Student: The target is a bacterial alpha-ribazole phosphatase: MNIYLIRHTSVDVPKGMCYGQSDVPLRSTFEEEAAAVKAGIASIAFDRAYTSPLSRCTRLAEYCGFADAIREPRAMEIDFGDWEMKLFDEIDDPNLQRWYGDYVNVRATNGESFADQYRRVSAFLQEVRHREERNTVVFAHGGVLKCAQIYAGMVRPEEAFNEITPYGGMVRLEF

The starting binder is: MSLNAKIVLKVVRKFMKETKDLSEEEKSYADQMEKALKEGNQEEFQKLFDEYMEKFGKTKNGKELLRFRQEEAEEFI

Predicted starting complex, target first:
């Protein structure tokens, strides 16, 4: 069975803005980017669809014809907690320097670590891979796609941090 | 090495490679940080990183190290 994970389209936030589970606006290029995503999956018959409940993912899912995709909270981006919607350069929190030293294990203040995100994403993928559907699509985020690649053994964990799937990009997990 | 150590080692090495005007003291901190990461000593790494930021965090080079970390973090999103 196959799980296809798609990263949302470009967002319109200032450079250096910290965001994860905050809803942020999409760039004005949304329709062009979403049309390319839709065209890239047009030949695939999906038996089930999931989406992160964040609007940047639900908007893309709707555009691609999956307005009734199952909203899956475990497919949300990392929760940066108190740091959400602040410029990294303006965060005055001693925990930020700890996080710069170890963001795999250190949680953002009142938020998540990468390890926390990996646990919920891998739990979701474990559930889906044991379903009978042949092709499942998941509209999600850059960090979720990293978790998926690690979970499926497509990359060594450290290699997932060498590159990121581009906006509107897709990864395919085969089980 | 742990996953975090491998990720942070990449950042420390990029910082040493791309920053042209590191003092001998700054190079010594970077070397010690790399050694701590290779030995799996996250506590010693964090101590060295905190000391470096106390001394150099407001300098051009300290801000550059944070910029490399911010760029790495942005790849999570």

Tutor: All structures and outcomes here are computed rather than measured, and real binding may differ.

Student: Is D50S with Q70L an upgrade?

Tutor: No, a predicted downgrade. In the binder's third helix, S50 keeps the hydrogen bond to target Q97. In its fourth, L70 still touches target F88 and Y100 and adds W99, but loses glutamine's hydrogen bonds to D89 and Y100. That loss may matter, though either substitution could be responsible. The starting binder remains the parent sequence.

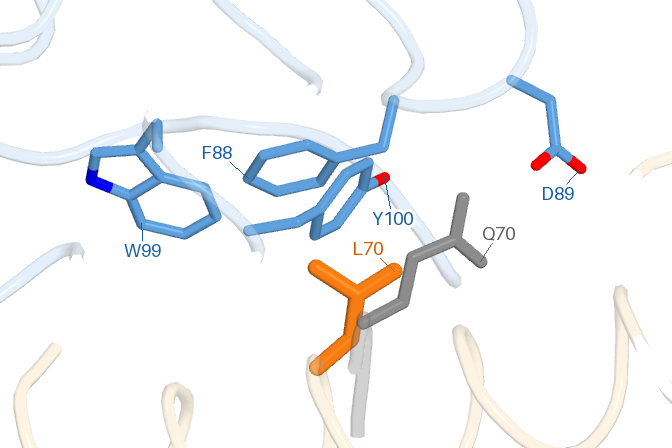
Q70L beside target F88, D89, W99 and Y100, with the old side chain gray, the new one orange and target residues blue. These views use one predicted model apiece and draw its polar contacts as dashes; only those that persist from model to model count as bonds in the text.

Student: Is D50F an improvement over the parent sequence?

Tutor: No, it's a large step backward in the predictions. Binder D50 hydrogen-bonds to target Q97, which a phenylalanine side chain cannot do. This candidate cannot be placed reliably on the target, so its contacts are unknown.

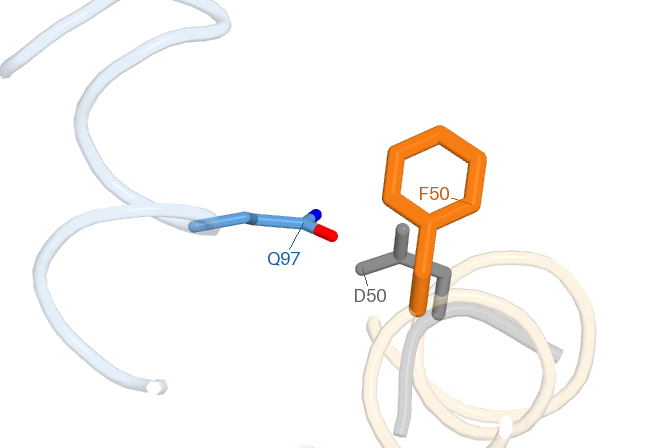
D50F beside target Q97.

Student: Could Q70I with E75L give the binder a tighter predicted hold?

Tutor: Yes, a much tighter hold is expected. Binder I70 gives up glutamine's hydrogen bonds and rests against target F88 and D89. Further along the fourth helix, L75 keeps the backbone hydrogen bond to target K146 and adds contact with E163 and I164. Nonpolar side chains may fit these surfaces better, but neither substitution can take the credit alone. Both enter the parent sequence.

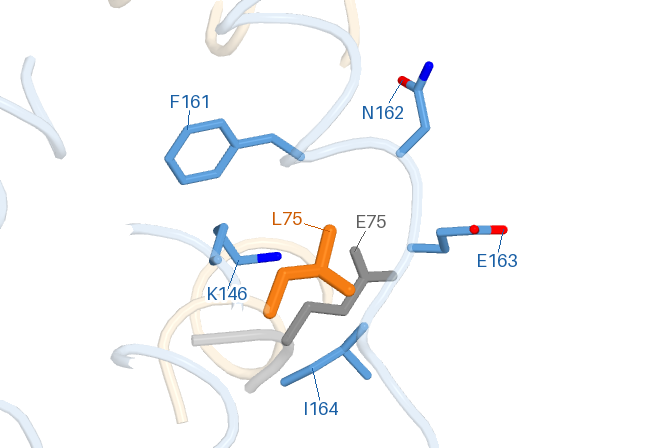
E75L beside target K146, F161, N162, E163 and I164.

Student: Does A73I show enhanced predicted affinity over this parent sequence?

Tutor: No, computed affinity is diminished. Binder A73, in the fourth helix, lies against target F88 and W99, whereas isoleucine meets W99 and Y103. The salt bridge between binder K6 and target E158 also disappears, suggesting that the branched side chain shifts the binder.

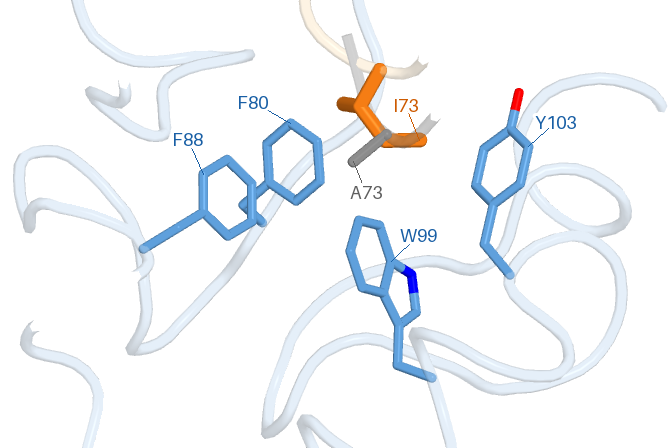
A73I among target F80, F88, W99 and Y103.

Student: Were the binder to carry Q42H, how would it fare?

Tutor: Likely worse than the parent sequence. Binder Q42, in the third helix, hydrogen-bonds to the backbone of target G101. Histidine only grazes G101 and D102, perhaps because its shorter, stiffer side chain cannot put a donor in the same place.

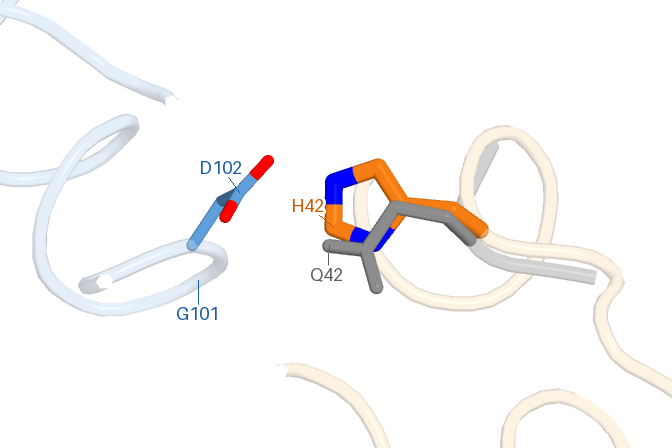
Q42H beside target G101 and D102.

Student: Is Q42A an upgrade?

Tutor: No, a large predicted downgrade. Alanine loses the bond to target G101 and makes no consistent contact, while binder F49 also loses touch with G101. Both substitutions at this position suggest that glutamine's reach and amide group matter.

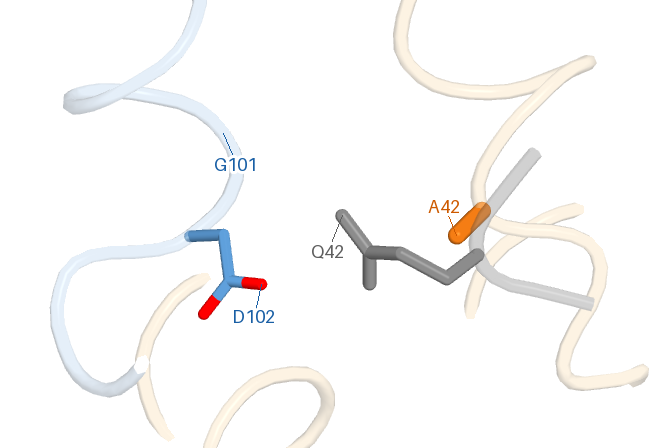
Q42A beside target G101 and D102.

Student: Is the candidate with I7W and L66F an improvement?

Tutor: No, it's predicted to be a major step backward. In the parent sequence, first-helix I7 sits against target Y103 and F161, and fourth-helix L66 against target Y100. With both enlarged, no dependable arrangement of the complex emerges. Crowding is plausible, but cannot be assigned to either substitution.

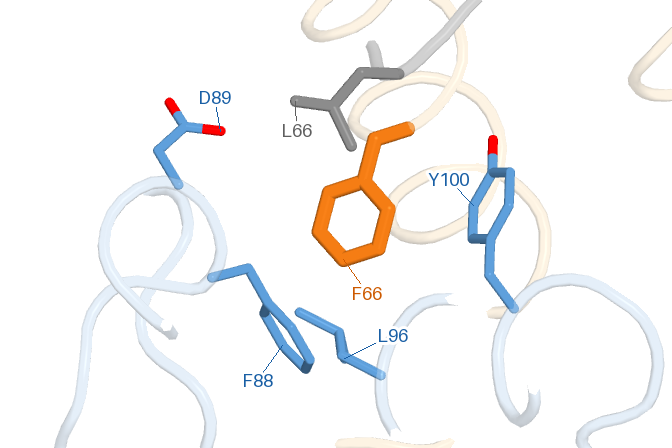
L66F near target F88, D89, L96 and Y100.

Student: Could L75F tighten the modelled hold?

Tutor: No, a much looser hold is predicted. Binder F75 keeps leucine's contacts with target E163 and I164 and adds F161 and N162, but loses the backbone bond to K146. Hydrogen bonds from binder E74 to target G16 and binder I77 to target G142 also vanish. The ring may displace the binder's tail.

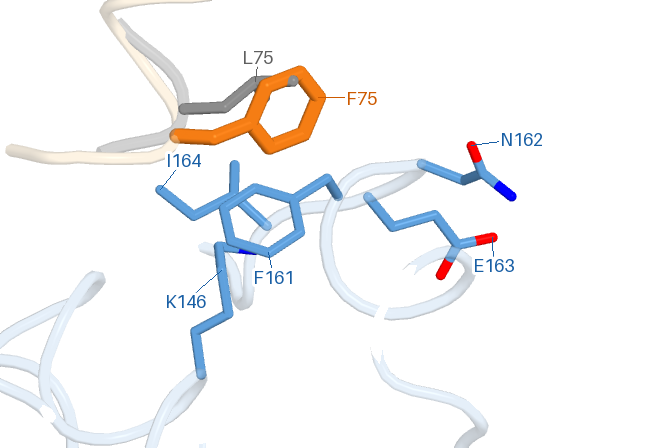
L75F beside target K146, F161, N162, E163 and I164.

Student: Does K6Y enhance the computed affinity?

Tutor: No, predicted affinity is greatly diminished. Binder K6, in the first helix, forms a salt bridge with target E158. Tyrosine still touches that glutamate but has no positive charge, so contact alone seems a poor replacement for the charge pairing.

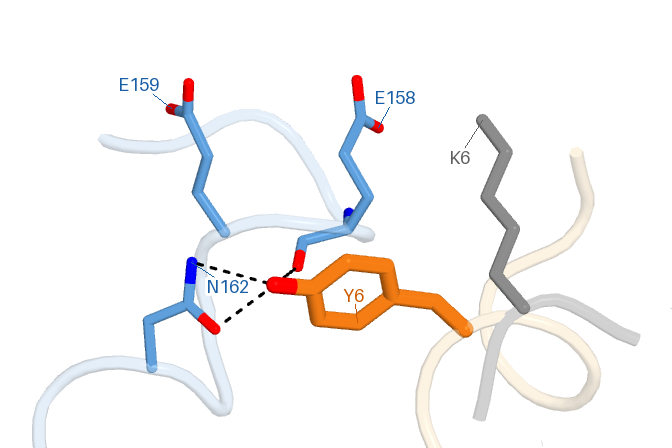
K6Y near target E158, E159 and N162.

Student: How would the binder fare with V8S?

Tutor: Likely far worse than the parent sequence. Binder V8, also in the first helix, leans on target Y103, while serine merely brushes target G101. Binder N4 and E72 lose interactions with Y103 too. A small polar group probably supports that aromatic ring less well than valine's methyl groups do.

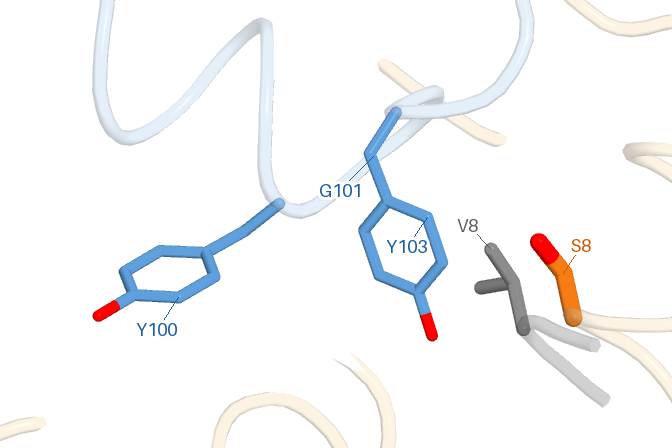
V8S near target Y100, G101 and Y103.

Student: Is E72M an upgrade?

Tutor: Yes, a predicted upgrade. In the binder's fourth helix, glutamate touches target Y103, and methionine reaches both Y103 and F161. A flexible, nonpolar side chain plausibly suits these rings better than a negative charge does. Binder K10 also trades a hydrogen bond to target F161 for one to N162. E72M joins the parent sequence.

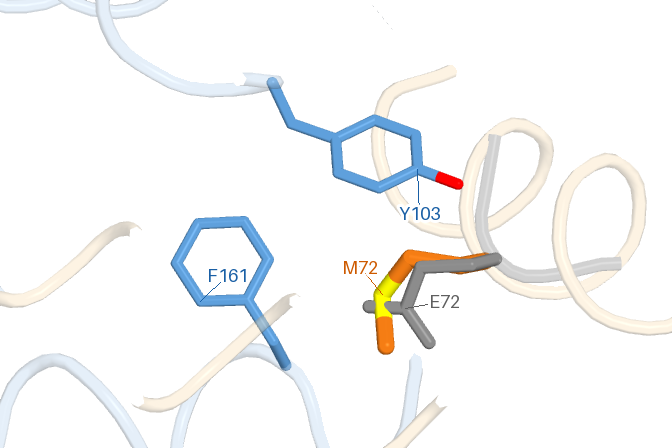
E72M beside target Y103 and F161.

Student: Is Q46S with I77S an improvement on that?

Tutor: No, a large step backward is expected. Binder Q46, in the third helix, hydrogen-bonds to the backbone of target Q97, whereas serine finds no lasting contact. At the binder's tip, S77 still touches target Y19 and bonds to its backbone, but loses isoleucine's contact with F80 and the backbone bond to G142. Either shortened side chain could be costly.

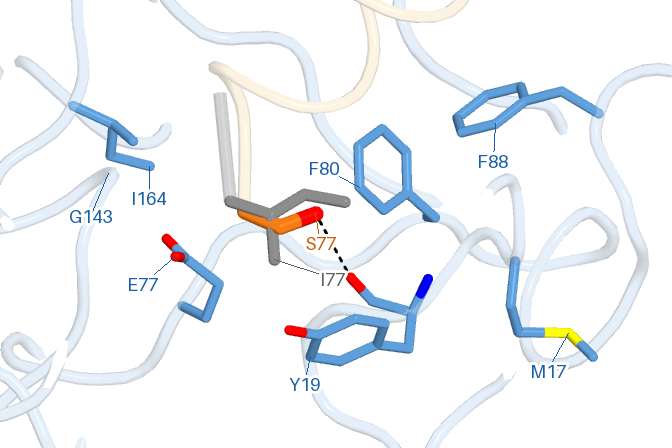
I77S with nearby target residues including Y19, E77, F80 and G143.

Student: Could L75S give a tighter predicted hold?

Tutor: No, the modelled hold stays similar. Binder S75 loses leucine's contacts with target F161, E163 and I164 but keeps the backbone bond to K146. Those side-chain contacts therefore seem dispensable here, which cautions against crediting them for the earlier gain. The parent sequence keeps L75.

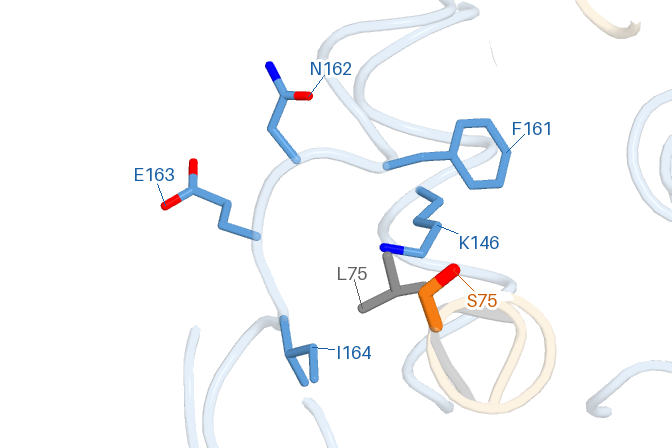
L75S beside target K146, F161, N162, E163 and I164.

Student: Does R69Q show enhanced affinity in the predictions?

Tutor: Yes, computed affinity is enhanced. In the binder's fourth helix, glutamine keeps the contact with target Y100 and the backbone hydrogen bond to Y103, and drops arginine's bond to Q97. The contacts don't explain the gain, though a neutral residue may sit more comfortably by these rings. R69Q is carried forward.

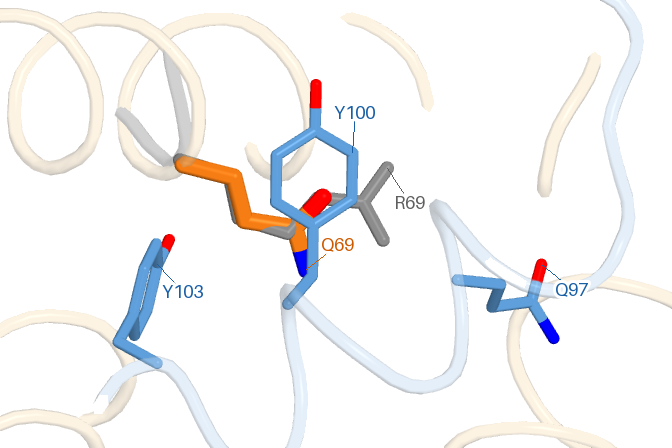
R69Q near target Q97, Y100 and Y103.

Student: Were the binder to carry Q69F, how would it compare?

Tutor: Likely on par with the parent sequence. Binder F69 keeps glutamine's interactions and also lies against target Y103. Meanwhile, the binder's tail loses backbone bonds to target K146 and G142 and gains one to R7. These changes may offset each other, and Q69 stays.

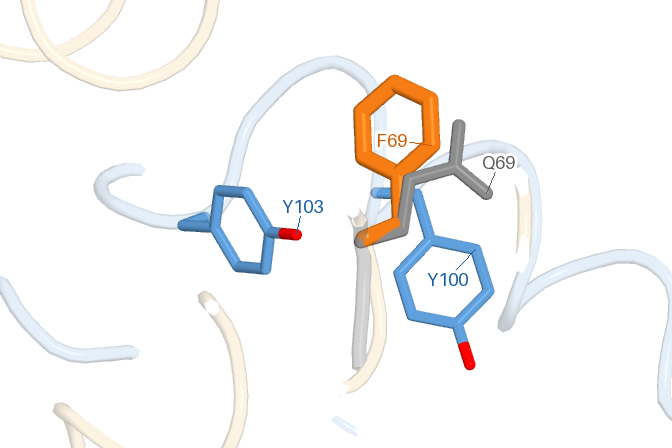
Q69F beside target Y100 and Y103.

Student: Is I77V an upgrade?

Tutor: No, more of a predicted sidegrade. At the binder's tip, valine retains the contacts with target Y19 and F80 and the backbone bond to G142. It swaps a backbone bond to target G143 for one to R7 and also touches target E77. The smaller branched side chain appears sufficient, but the parent sequence keeps I77.

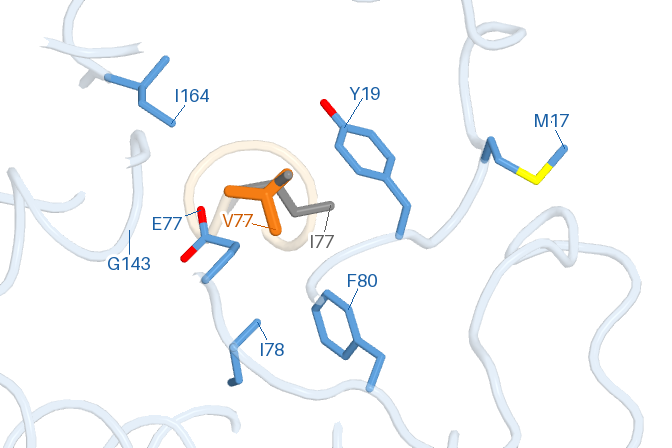
I77V with nearby target residues including Y19, E77, F80 and G143.

Student: Is N4I an improvement over the parent sequence?

Tutor: No, it's a predicted step backward. Binder N4, in the first helix, hydrogen-bonds to target D102 and the backbones of G101 and Y103, and touches D102 and V104. Isoleucine keeps only the contact with D102. This target loop seems to need a polar partner that can both donate and accept hydrogen bonds.

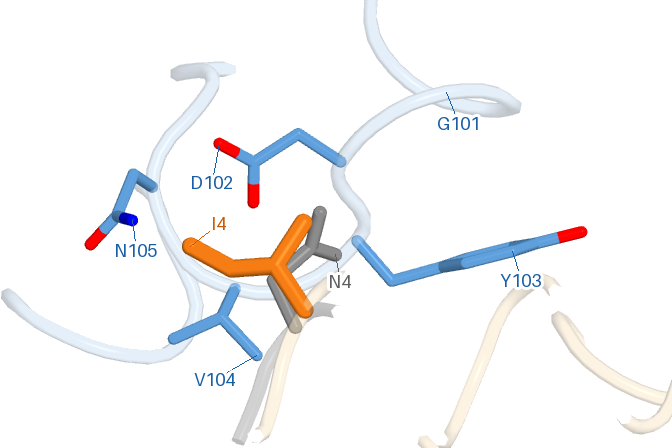
N4I beside target G101, D102, Y103, V104 and N105.

Student: Which candidate is best overall?

Tutor: The one carrying R69Q, Q70I, E72M and E75L, all in the fourth helix. It has a confidently modelled interface and is predicted to bind far better than the starting binder: MSLNAKIVLKVVRKFMKETKDLSEEEKSYADQMEKALKEGNQEEFQKLFDEYMEKFGKTKNGKELLRFQIEMAELFI

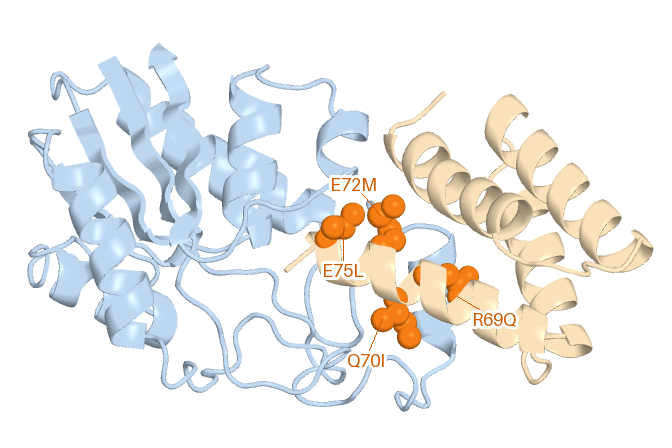
The final complex, with the target pale blue, the binder pale orange and side chains that differ from the start as orange spheres.

Student: What does this target want from a binder?

Tutor: The predictions favor uncharged, moderately sized side chains where the fourth helix meets the target's aromatic residues. That means methionine at binder position 72 against target Y103 and F161, and glutamine or phenylalanine rather than arginine at binder position 69. Binder I70 and L75 are favored as a pair, although serine does about as well at 75. Alanine is preferred to isoleucine at 73, and either isoleucine or valine serves at 77 against target Y19 and F80.

Elsewhere, they favor keeping binder N4 and Q42 as amides bonded to the target loop around G101, binder K6 as a positive partner for target E158, and binder V8 as nonpolar support for target Y103. Binder D50, bonded to target Q97, is also worth retaining.

They disfavor removing those interactions or introducing the aromatic rings tried at binder positions 6, 50 and 75. Enlarging positions 7 and 66 together also fares poorly, as does shrinking 46 and 77 together to serine.